The target was phenylacetyl-CoA ligase from Pseudomonadota, possibly a single domain of it.

Target sequence: MRRMDRISGRSDDMLIIRGVNVFPSQLEEEIVKFEHLSPHYQLGVNRRGHLDSLSVKVELKESSLTLTHEQRCQVCHQLRHRIKSMVGISTDVMIVNCGSIPRSEGKACRVFDLRNIVGA

Starting minibinder: GFSRRERRMIEEVVAAQAVFYPGVSEDELRRVARGLLREILREAGGRMSFEDYRFLLREKLHSYAEPRQRELERLNQ

Folding the sequences together gives this model.
């Protein structure tokens, strides 16, 4: 029936965006390399016109709250560039203050995909 | 009014944030984003890069949308 293979972890999280396979774990691996970013993140997928887009919402570490706007903008640009280099898709990256993303204990949904909610 | 680049920025920022705040309508997000960008442009006097405007717009729209989403969730019981 429909329950086979749902235990397969990373393959169940795979996103297909503009014909490209994107694994959230690839994005997480890039995020954790940044000195100023926490591992708390959310991904958003939306359709604008006929093109899918990927958005990344990620927390600044509490210890990095003193970064200037220019420094935060540079971190945002660097992460966007890294993601583009890894998966070939330009993304919209939003850096938010510590505590802005709900603290889910388990693997709560961290991917929000609007393509499937309003007739895609 | 807004230039073509500014209108595109508003739409892109709204589309990116709508996915995270489903309780807040896209029309409300757009209306608020337009007001925020107008304020940002007035205060900066044209002295910031386009990326700086976009970064500020994202921050300010998020600061509006997150508590607004929570308020709407409470009203829906």
């Amino acid at each position: 029936m429909r329950r086979m293979d749902r235990i397969s972890g990373r393959s169940d999280d795979m996103l297909i965006i503009r014909g490209v396979n994107v694994f959230p774990s690839q994005l997480e691996e890039e995020i954790v390399k940044f000195e100023h970013l926490s591992p708390h993140y959310q991904l958003g997928v939306n359709r604008r016109g006929h093109l899918d887009s990927l958005s990344v919402k990620v927390e600044l570490k509490e210890s990095s709250l003193t970064l200037t706007h220019e420094q935060r903008c540079q971190v945002c640009h660097q992460l966007r560039h890294r993601i583009k280099s890894m998966v070939g898709i330009s993304t919209d990256v939003m850096i938010v203050n510590c505590g802005s993303i709900p603290r889910s204990e388990g693997k709560a949904c961290r991917v929000f995909d609007l393509r499937n909610i309003v007739g895609a | 009014g807004f230039s073509r680049r500014e209108r595109r920025m508003i739409e892109e920022v709204v589309a990116a944030q709508a996915v995270f705040y489903p309780g807040v309508s896209e029309d409300e997000l757009r209306r608020v984003a337009r007001g925020l960008l107008r304020e940002i442009l007035r205060e900066a006097g044209g002295r910031m890069s386009f990326e700086d405007y976009r970064f500020l717009l994202r921050e300010k729209l998020h600061s509006y949308a997150e508590p607004r989403q929570r308020e709407l969730e409470r009203l829906n019981q």

Every structure we'll discuss, and every verdict on binding, was computed rather than measured.

## Variant 1: F55R

When F55R was made in this binder, predicted binding went down sharply. On the binder's third helix, F55 had rested against the target's H69, R72 and C73. With arginine there, the binder could not be placed reliably. A likely reason is that a flat, nonpolar ring had given way to a positive charge beside the target's own R72. The starting design remained the running best.

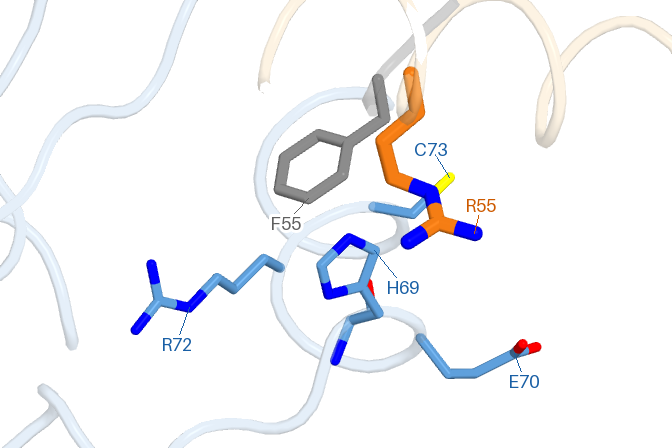
F55R near target H69, E70, R72 and C73, with the old side chain in gray, the new one in orange and target residues in blue. The close-ups each come from a single predicted structure, whose polar contacts are dashed; only those that persist from model to model count as bonds in the text.

## Variant 2: L56K

For the L56K variant, the modelled interface bound about the same. Leucine at this third-helix position lay against target H69, and so did lysine, whose long carbon chain could presumably stand in for it. The mutation was not carried forward.

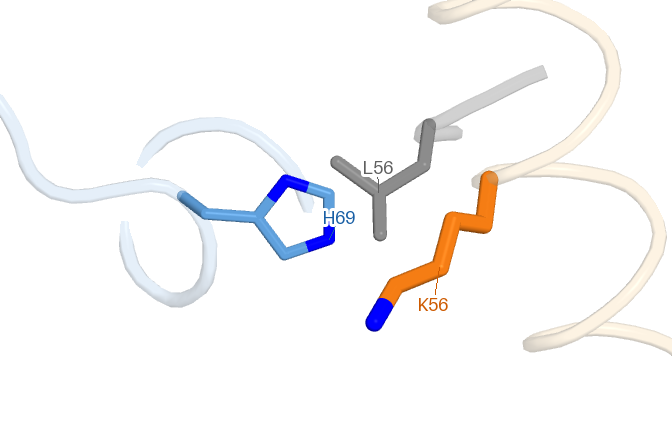
L56K beside target H69.

## Variant 3: D52E+R58W

The prediction for D52E+R58W suggested much poorer binding. In the third helix, binder D52 had only grazed target C73, while R58 had formed a salt bridge with target D92 and leaned on M94. The variant gave no trustworthy complex. Tryptophan may have been too bulky there, but we can't divide the blame between two simultaneous mutations. Neither was kept.

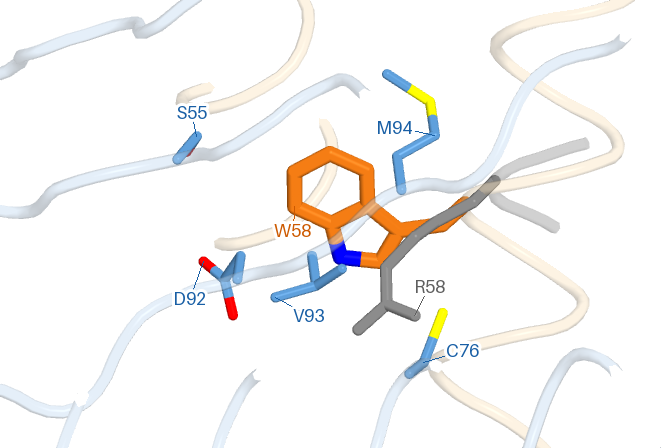
R58W among target S55, C76, D92, V93 and M94.

## Variant 4: R58N

R58N came out favorable in the prediction and became the running best. Binder position 58 gave up its salt bridge to target D92 and its contact with M94, and the asparagine hydrogen-bonded to D92 instead.

Why would losing a salt bridge help? Look at the neighbors: binder R54 now paired with D92, and binder D52 gained a hydrogen bond to target H77. The short, neutral amide plausibly made room for another arginine to serve that carboxylate.

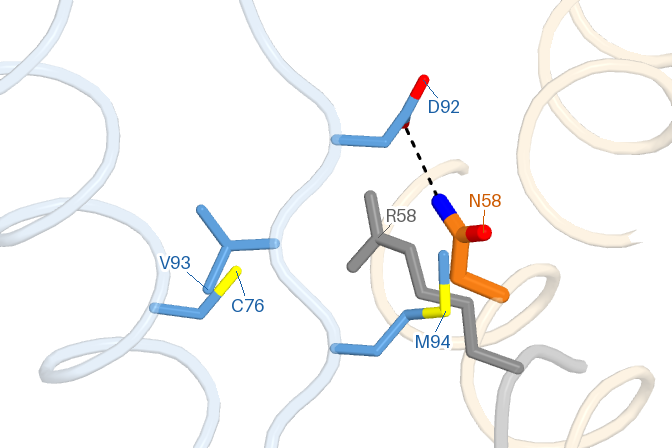
R58N with target C76, D92, V93 and M94.

## Variant 5: D52E+N58E

With D52E+N58E added to the running best, computed binding went down. Binder residue 52 lost its hydrogen bond to target H77 and brought its negative charge close to target E70. Residue 58 lost its bond to target D92 and merely brushed V93. The salt bridge from binder E51 to target R80 also went, although binder F55 gained contact with H69 and binder E59 paired with R72.

Acids placed near the target's acids are a reasonable explanation, though neither mutation was tested alone. The R58N design stayed in front.

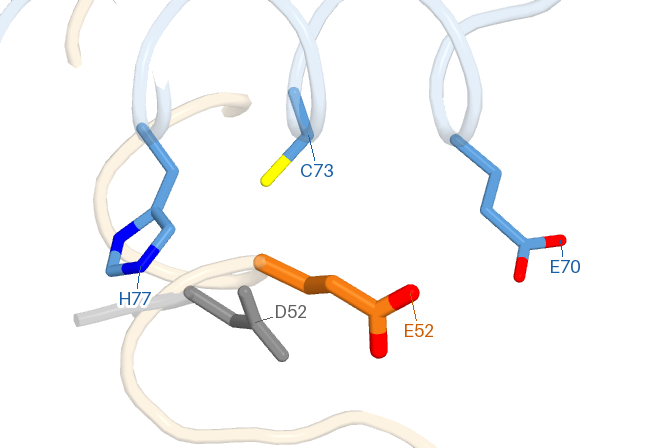
D52E near target E70, C73 and H77.

## Variant 6: V19E

The V19E variant was predicted to bind far worse and was dropped. On the binder's first helix, V19 had nestled against target G44, V45, F112 and L114. With glutamate, no dependable binding arrangement emerged. That patch is largely nonpolar, so a carboxylate would probably have to shed its water and get little in return.

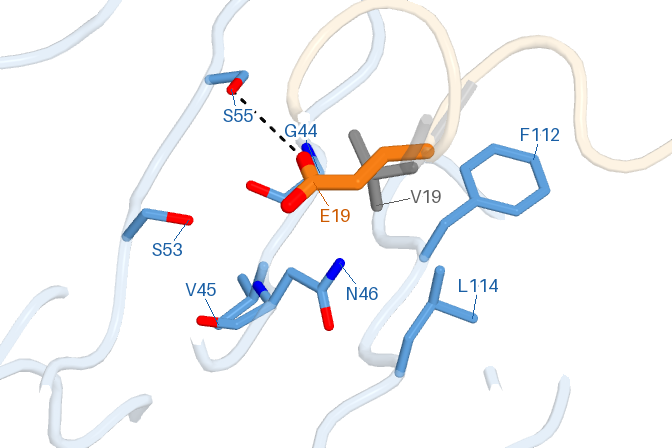
V19E with target residues including G44, V45, F112 and L114.

## Variant 7: D52M

Modelling D52M suggested better binding. Binder residue 52 traded its hydrogen bond to target H77 for packing against H69 and C73. Meanwhile, binder E51 picked up a hydrogen bond to H77, and binder F55 gained contact with H69.

Methionine is flexible and uncharged, so it could probably cover this target helix without the repulsion glutamate had met near E70. The running best now carried D52M+R58N.

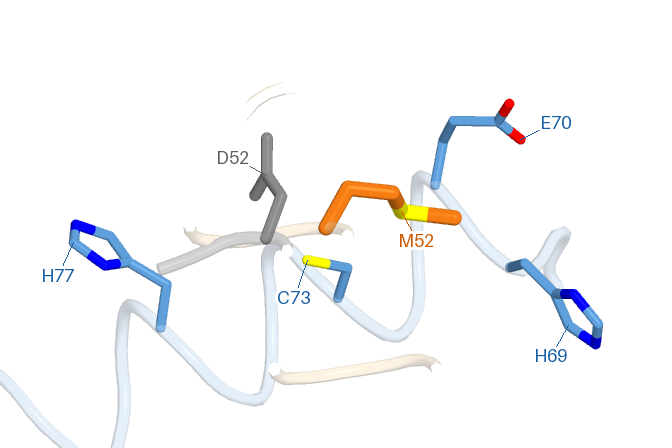
D52M alongside target H69, E70, C73 and H77.

## Variant 8: F55R

F55R, on this newer background, was computed to be strongly unfavorable. This time there was a complex to inspect. The arginine still lay against target R72 and C73, but it had lost the ring's contact with H69, and a distant salt bridge between binder E26 and target R48 had gone too. Evidently, reaching some of the same neighbors did not make a charged chain a substitute for the ring. The running best kept F55.

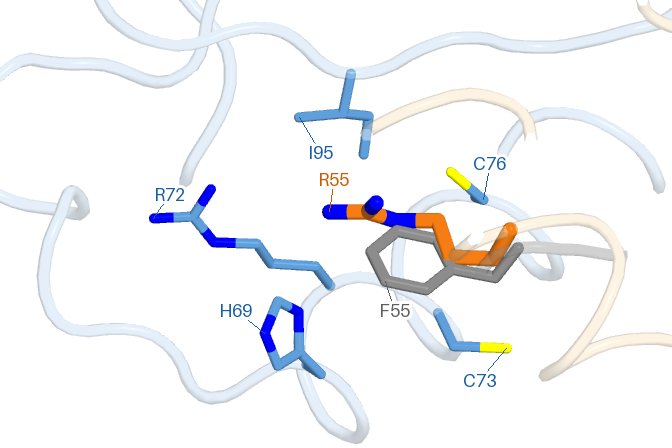
F55R amid target H69, R72, C73, C76 and I95.

## Variant 9: V19I+F20V

When V19I+F20V went into the first helix, predicted binding fell steeply. Binder V19 had touched target G44, N46, F112 and L114, while F20 had spread across target Q42, L43, G44, S55, K57, M94 and F112. The variant's position on the target was too uncertain to read contacts from.

Valine could hardly fill the space of that ring, which makes F20V the natural suspect, but the larger isoleucine may also have contributed. Both were discarded.

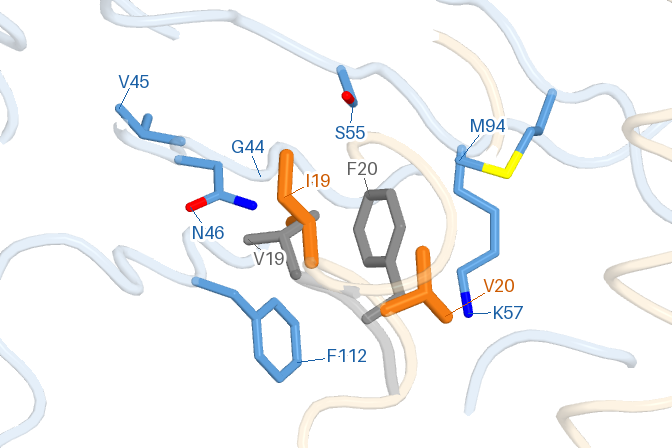
V19I+F20V laid onto the earlier design's pose, with target G44, V45, N46, S55, K57, M94 and F112.

## Variant 10: A15G+F55Q

For A15G+F55Q, the modelled interface bound much worse. In the first helix, binder A15 had made a backbone hydrogen bond to target N46 and rested on R48, whereas glycine scarcely reached either. Glutamine at binder position 55 touched target C73 and C76 but let go of H69 and R72, and binder M52 came away from H69 and C73.

Glycine tends to loosen helices, and glutamine offers less nonpolar surface than phenylalanine, so either could have hurt. The running best was unchanged.

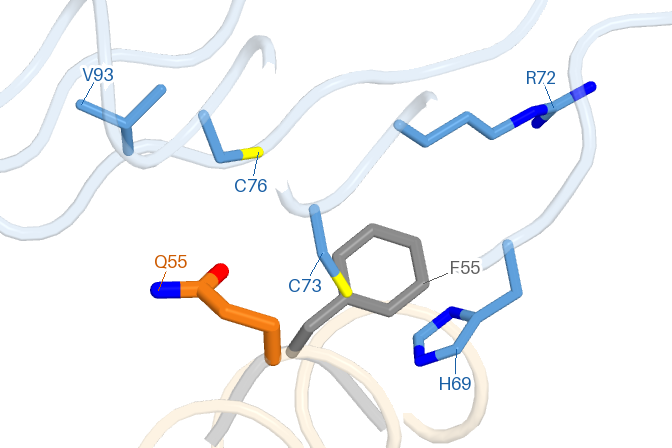
F55Q with target H69, R72, C73, C76 and V93.

## Variant 11: F20Y+L56N

The calculation for F20Y+L56N pointed to poorer binding, and the pair was left behind. Tyrosine at binder position 20 kept much of the old packing and hydrogen-bonded to the backbone of target Q42, G44 and S55, as well as to the S55 side chain. Binder N56 hydrogen-bonded to target H69, which leucine had only skimmed.

However, the ring no longer packed against target S55 or F112, and binder M52 lost H69. Perhaps the new bonds did not repay the lost packing and the cost of burying polar groups.

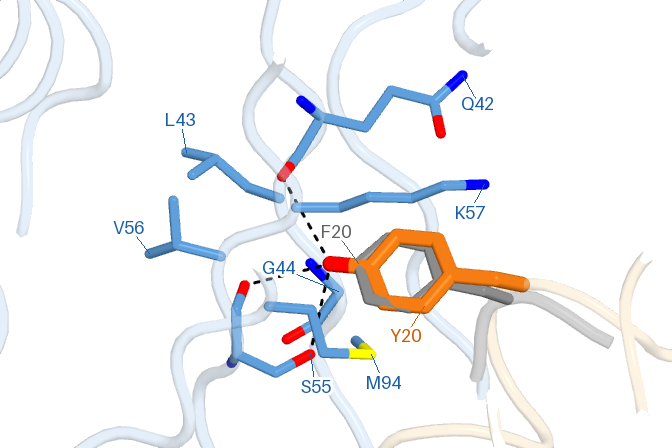
F20Y among target Q42, L43, G44, S55, V56, K57 and M94.

## Variant 12: E12I+A16S

E12I+A16S was favorable for predicted binding. Both positions sit on the binder's first helix, facing target D92. E12 had hardly reached that aspartate, whereas isoleucine packed against it. Serine kept alanine's contact with D92 and added hydrogen bonds to target S55 and D92. Binder R54 also gained a hydrogen bond to the backbone of target T91.

Removing a negative charge near D92 may have helped, as may adding a small hydroxyl, but we can't separate the two. Both joined the running best.

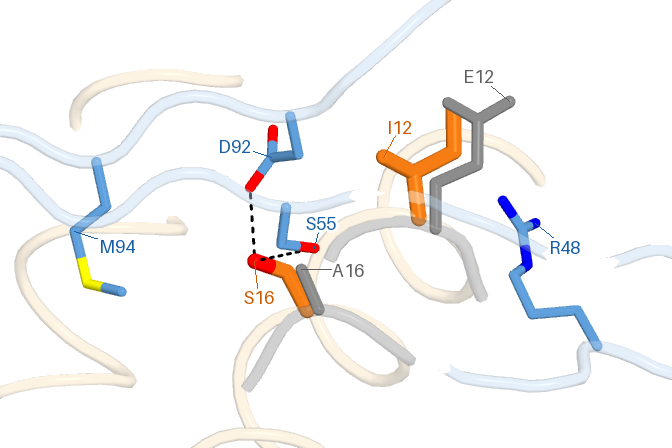
E12I+A16S near target R48, S55, D92 and M94.

## Variant 13: S16Y

Once S16Y was introduced, computed binding dropped a long way. Serine's hydrogen bonds to target S55 and D92 disappeared. The tyrosine instead lay against target S55, V56, D92 and M94 and bonded to the backbone of V56 and M94.

Around it, binder I12 and N58 lost their interactions with D92, and binder R54 lost its bond to T91. The large ring probably crowded a site suited to a small residue. S16 stayed.

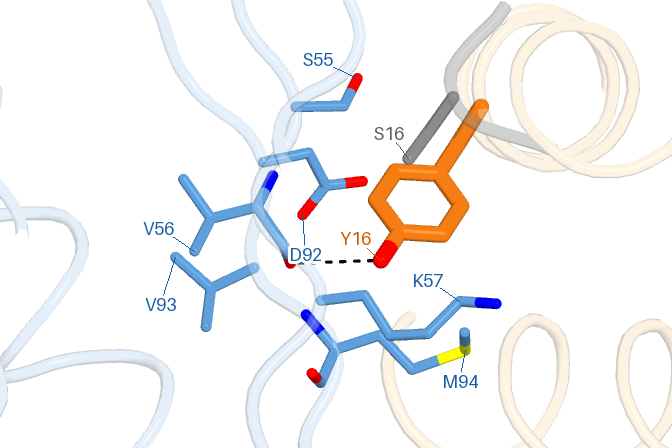
S16Y with target S55, V56, K57, D92, V93 and M94.

## Variant 14: F55G

The F55G variant was expected to bind far more weakly. Binder F55 had covered target H69, R72, C73 and C76, and glycine made only glancing contact with H69 and C73. The backbone at binder M52 and L56 gained hydrogen bonds to H69, but these apparently could not replace the missing ring. The running best held.

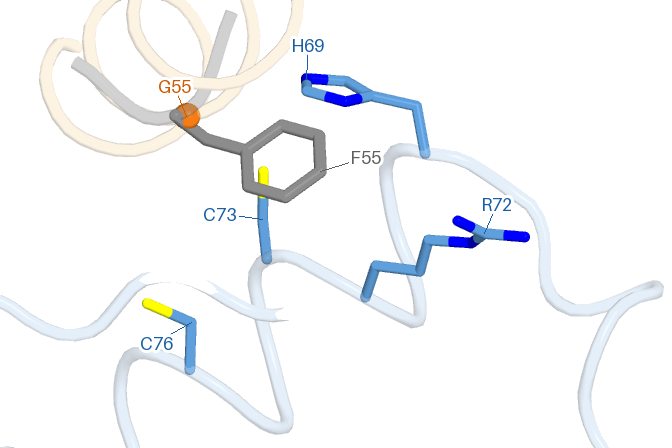
F55G facing target H69, R72, C73 and C76.

## Variant 15: R54A+F55I

Modelling R54A+F55I suggested much weaker binding. Binder R54 had bridged to target D92, bonded to the T91 backbone and lain against R80 despite their like charges. Binder F55 had sat on target H69, R72, C73 and C76. With both replaced, no convincing complex was found.

Alanine cannot make arginine's polar interactions, and branched isoleucine is shaped quite differently from a flat ring, so either loss might account for the result. Neither mutation was retained.

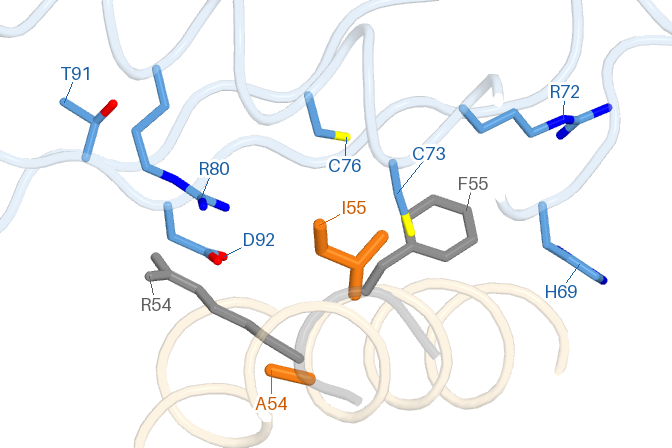
R54A+F55I with target H69, R72, C73, C76, R80, T91 and D92.

## Variant 16: V19E

V19E, tried on the current running best, was predicted to be highly unfavorable and was rejected. Binder V19 had been tucked against target G44, V45, N46 and L114, and glutamate again left the binder without a reliable placement. The gains elsewhere seemingly had not made this patch tolerant of a negative charge.

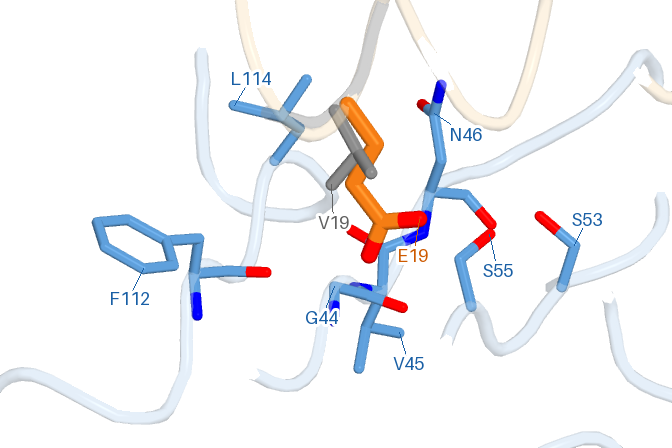
V19E laid onto the earlier design's pose, with target residues including G44, V45, N46 and L114.

## The resulting design

The overall best was variant 12, carrying E12I+A16S+D52M+R58N. It was predicted to bind far better than the starting design, and its interface was modelled with confidence.

Final sequence: GFSRRERRMIEIVVASQAVFYPGVSEDELRRVARGLLREILREAGGRMSFEMYRFLLNEKLHSYAEPRQRELERLNQ

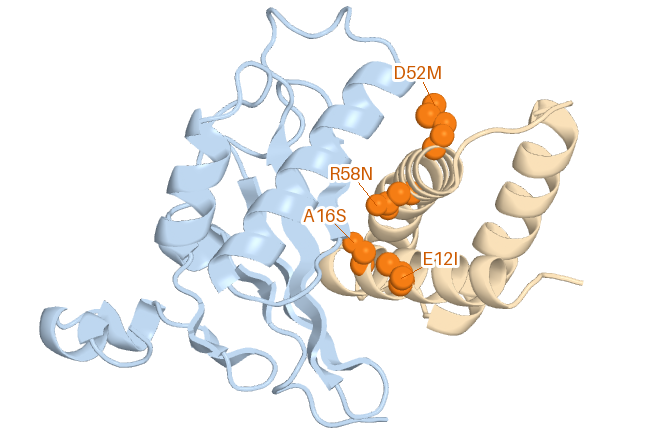
The whole final complex, with the target in pale blue, the binder in pale orange and the side chains that differ from the start as orange spheres.

So what did this target want from a binder? The predictions favored nonpolar side chains at two patches. Against the target's strands, that meant valine at binder position 19 and phenylalanine at 20. Against the target helix bearing H69 and C73, it meant phenylalanine at binder position 55, supported by methionine at 52. Position 56 accepted either leucine or lysine.

Around target D92, they favored compact hydrogen-bonding residues, the binder's S16 and N58, with I12 packing alongside and R54 supplying the salt bridge. Of those, only N58 was shown to help on its own.

As for what to avoid, the predictions went strongly against glutamate at binder position 19, tyrosine at 16, and arginine or glycine at 55. Paired mutations also cast doubt on replacing F20, on glutamate at 52 or 58, and on tryptophan at 58. Several losing variants gained hydrogen bonds, and the predictions favored such additions when the surrounding packing survived.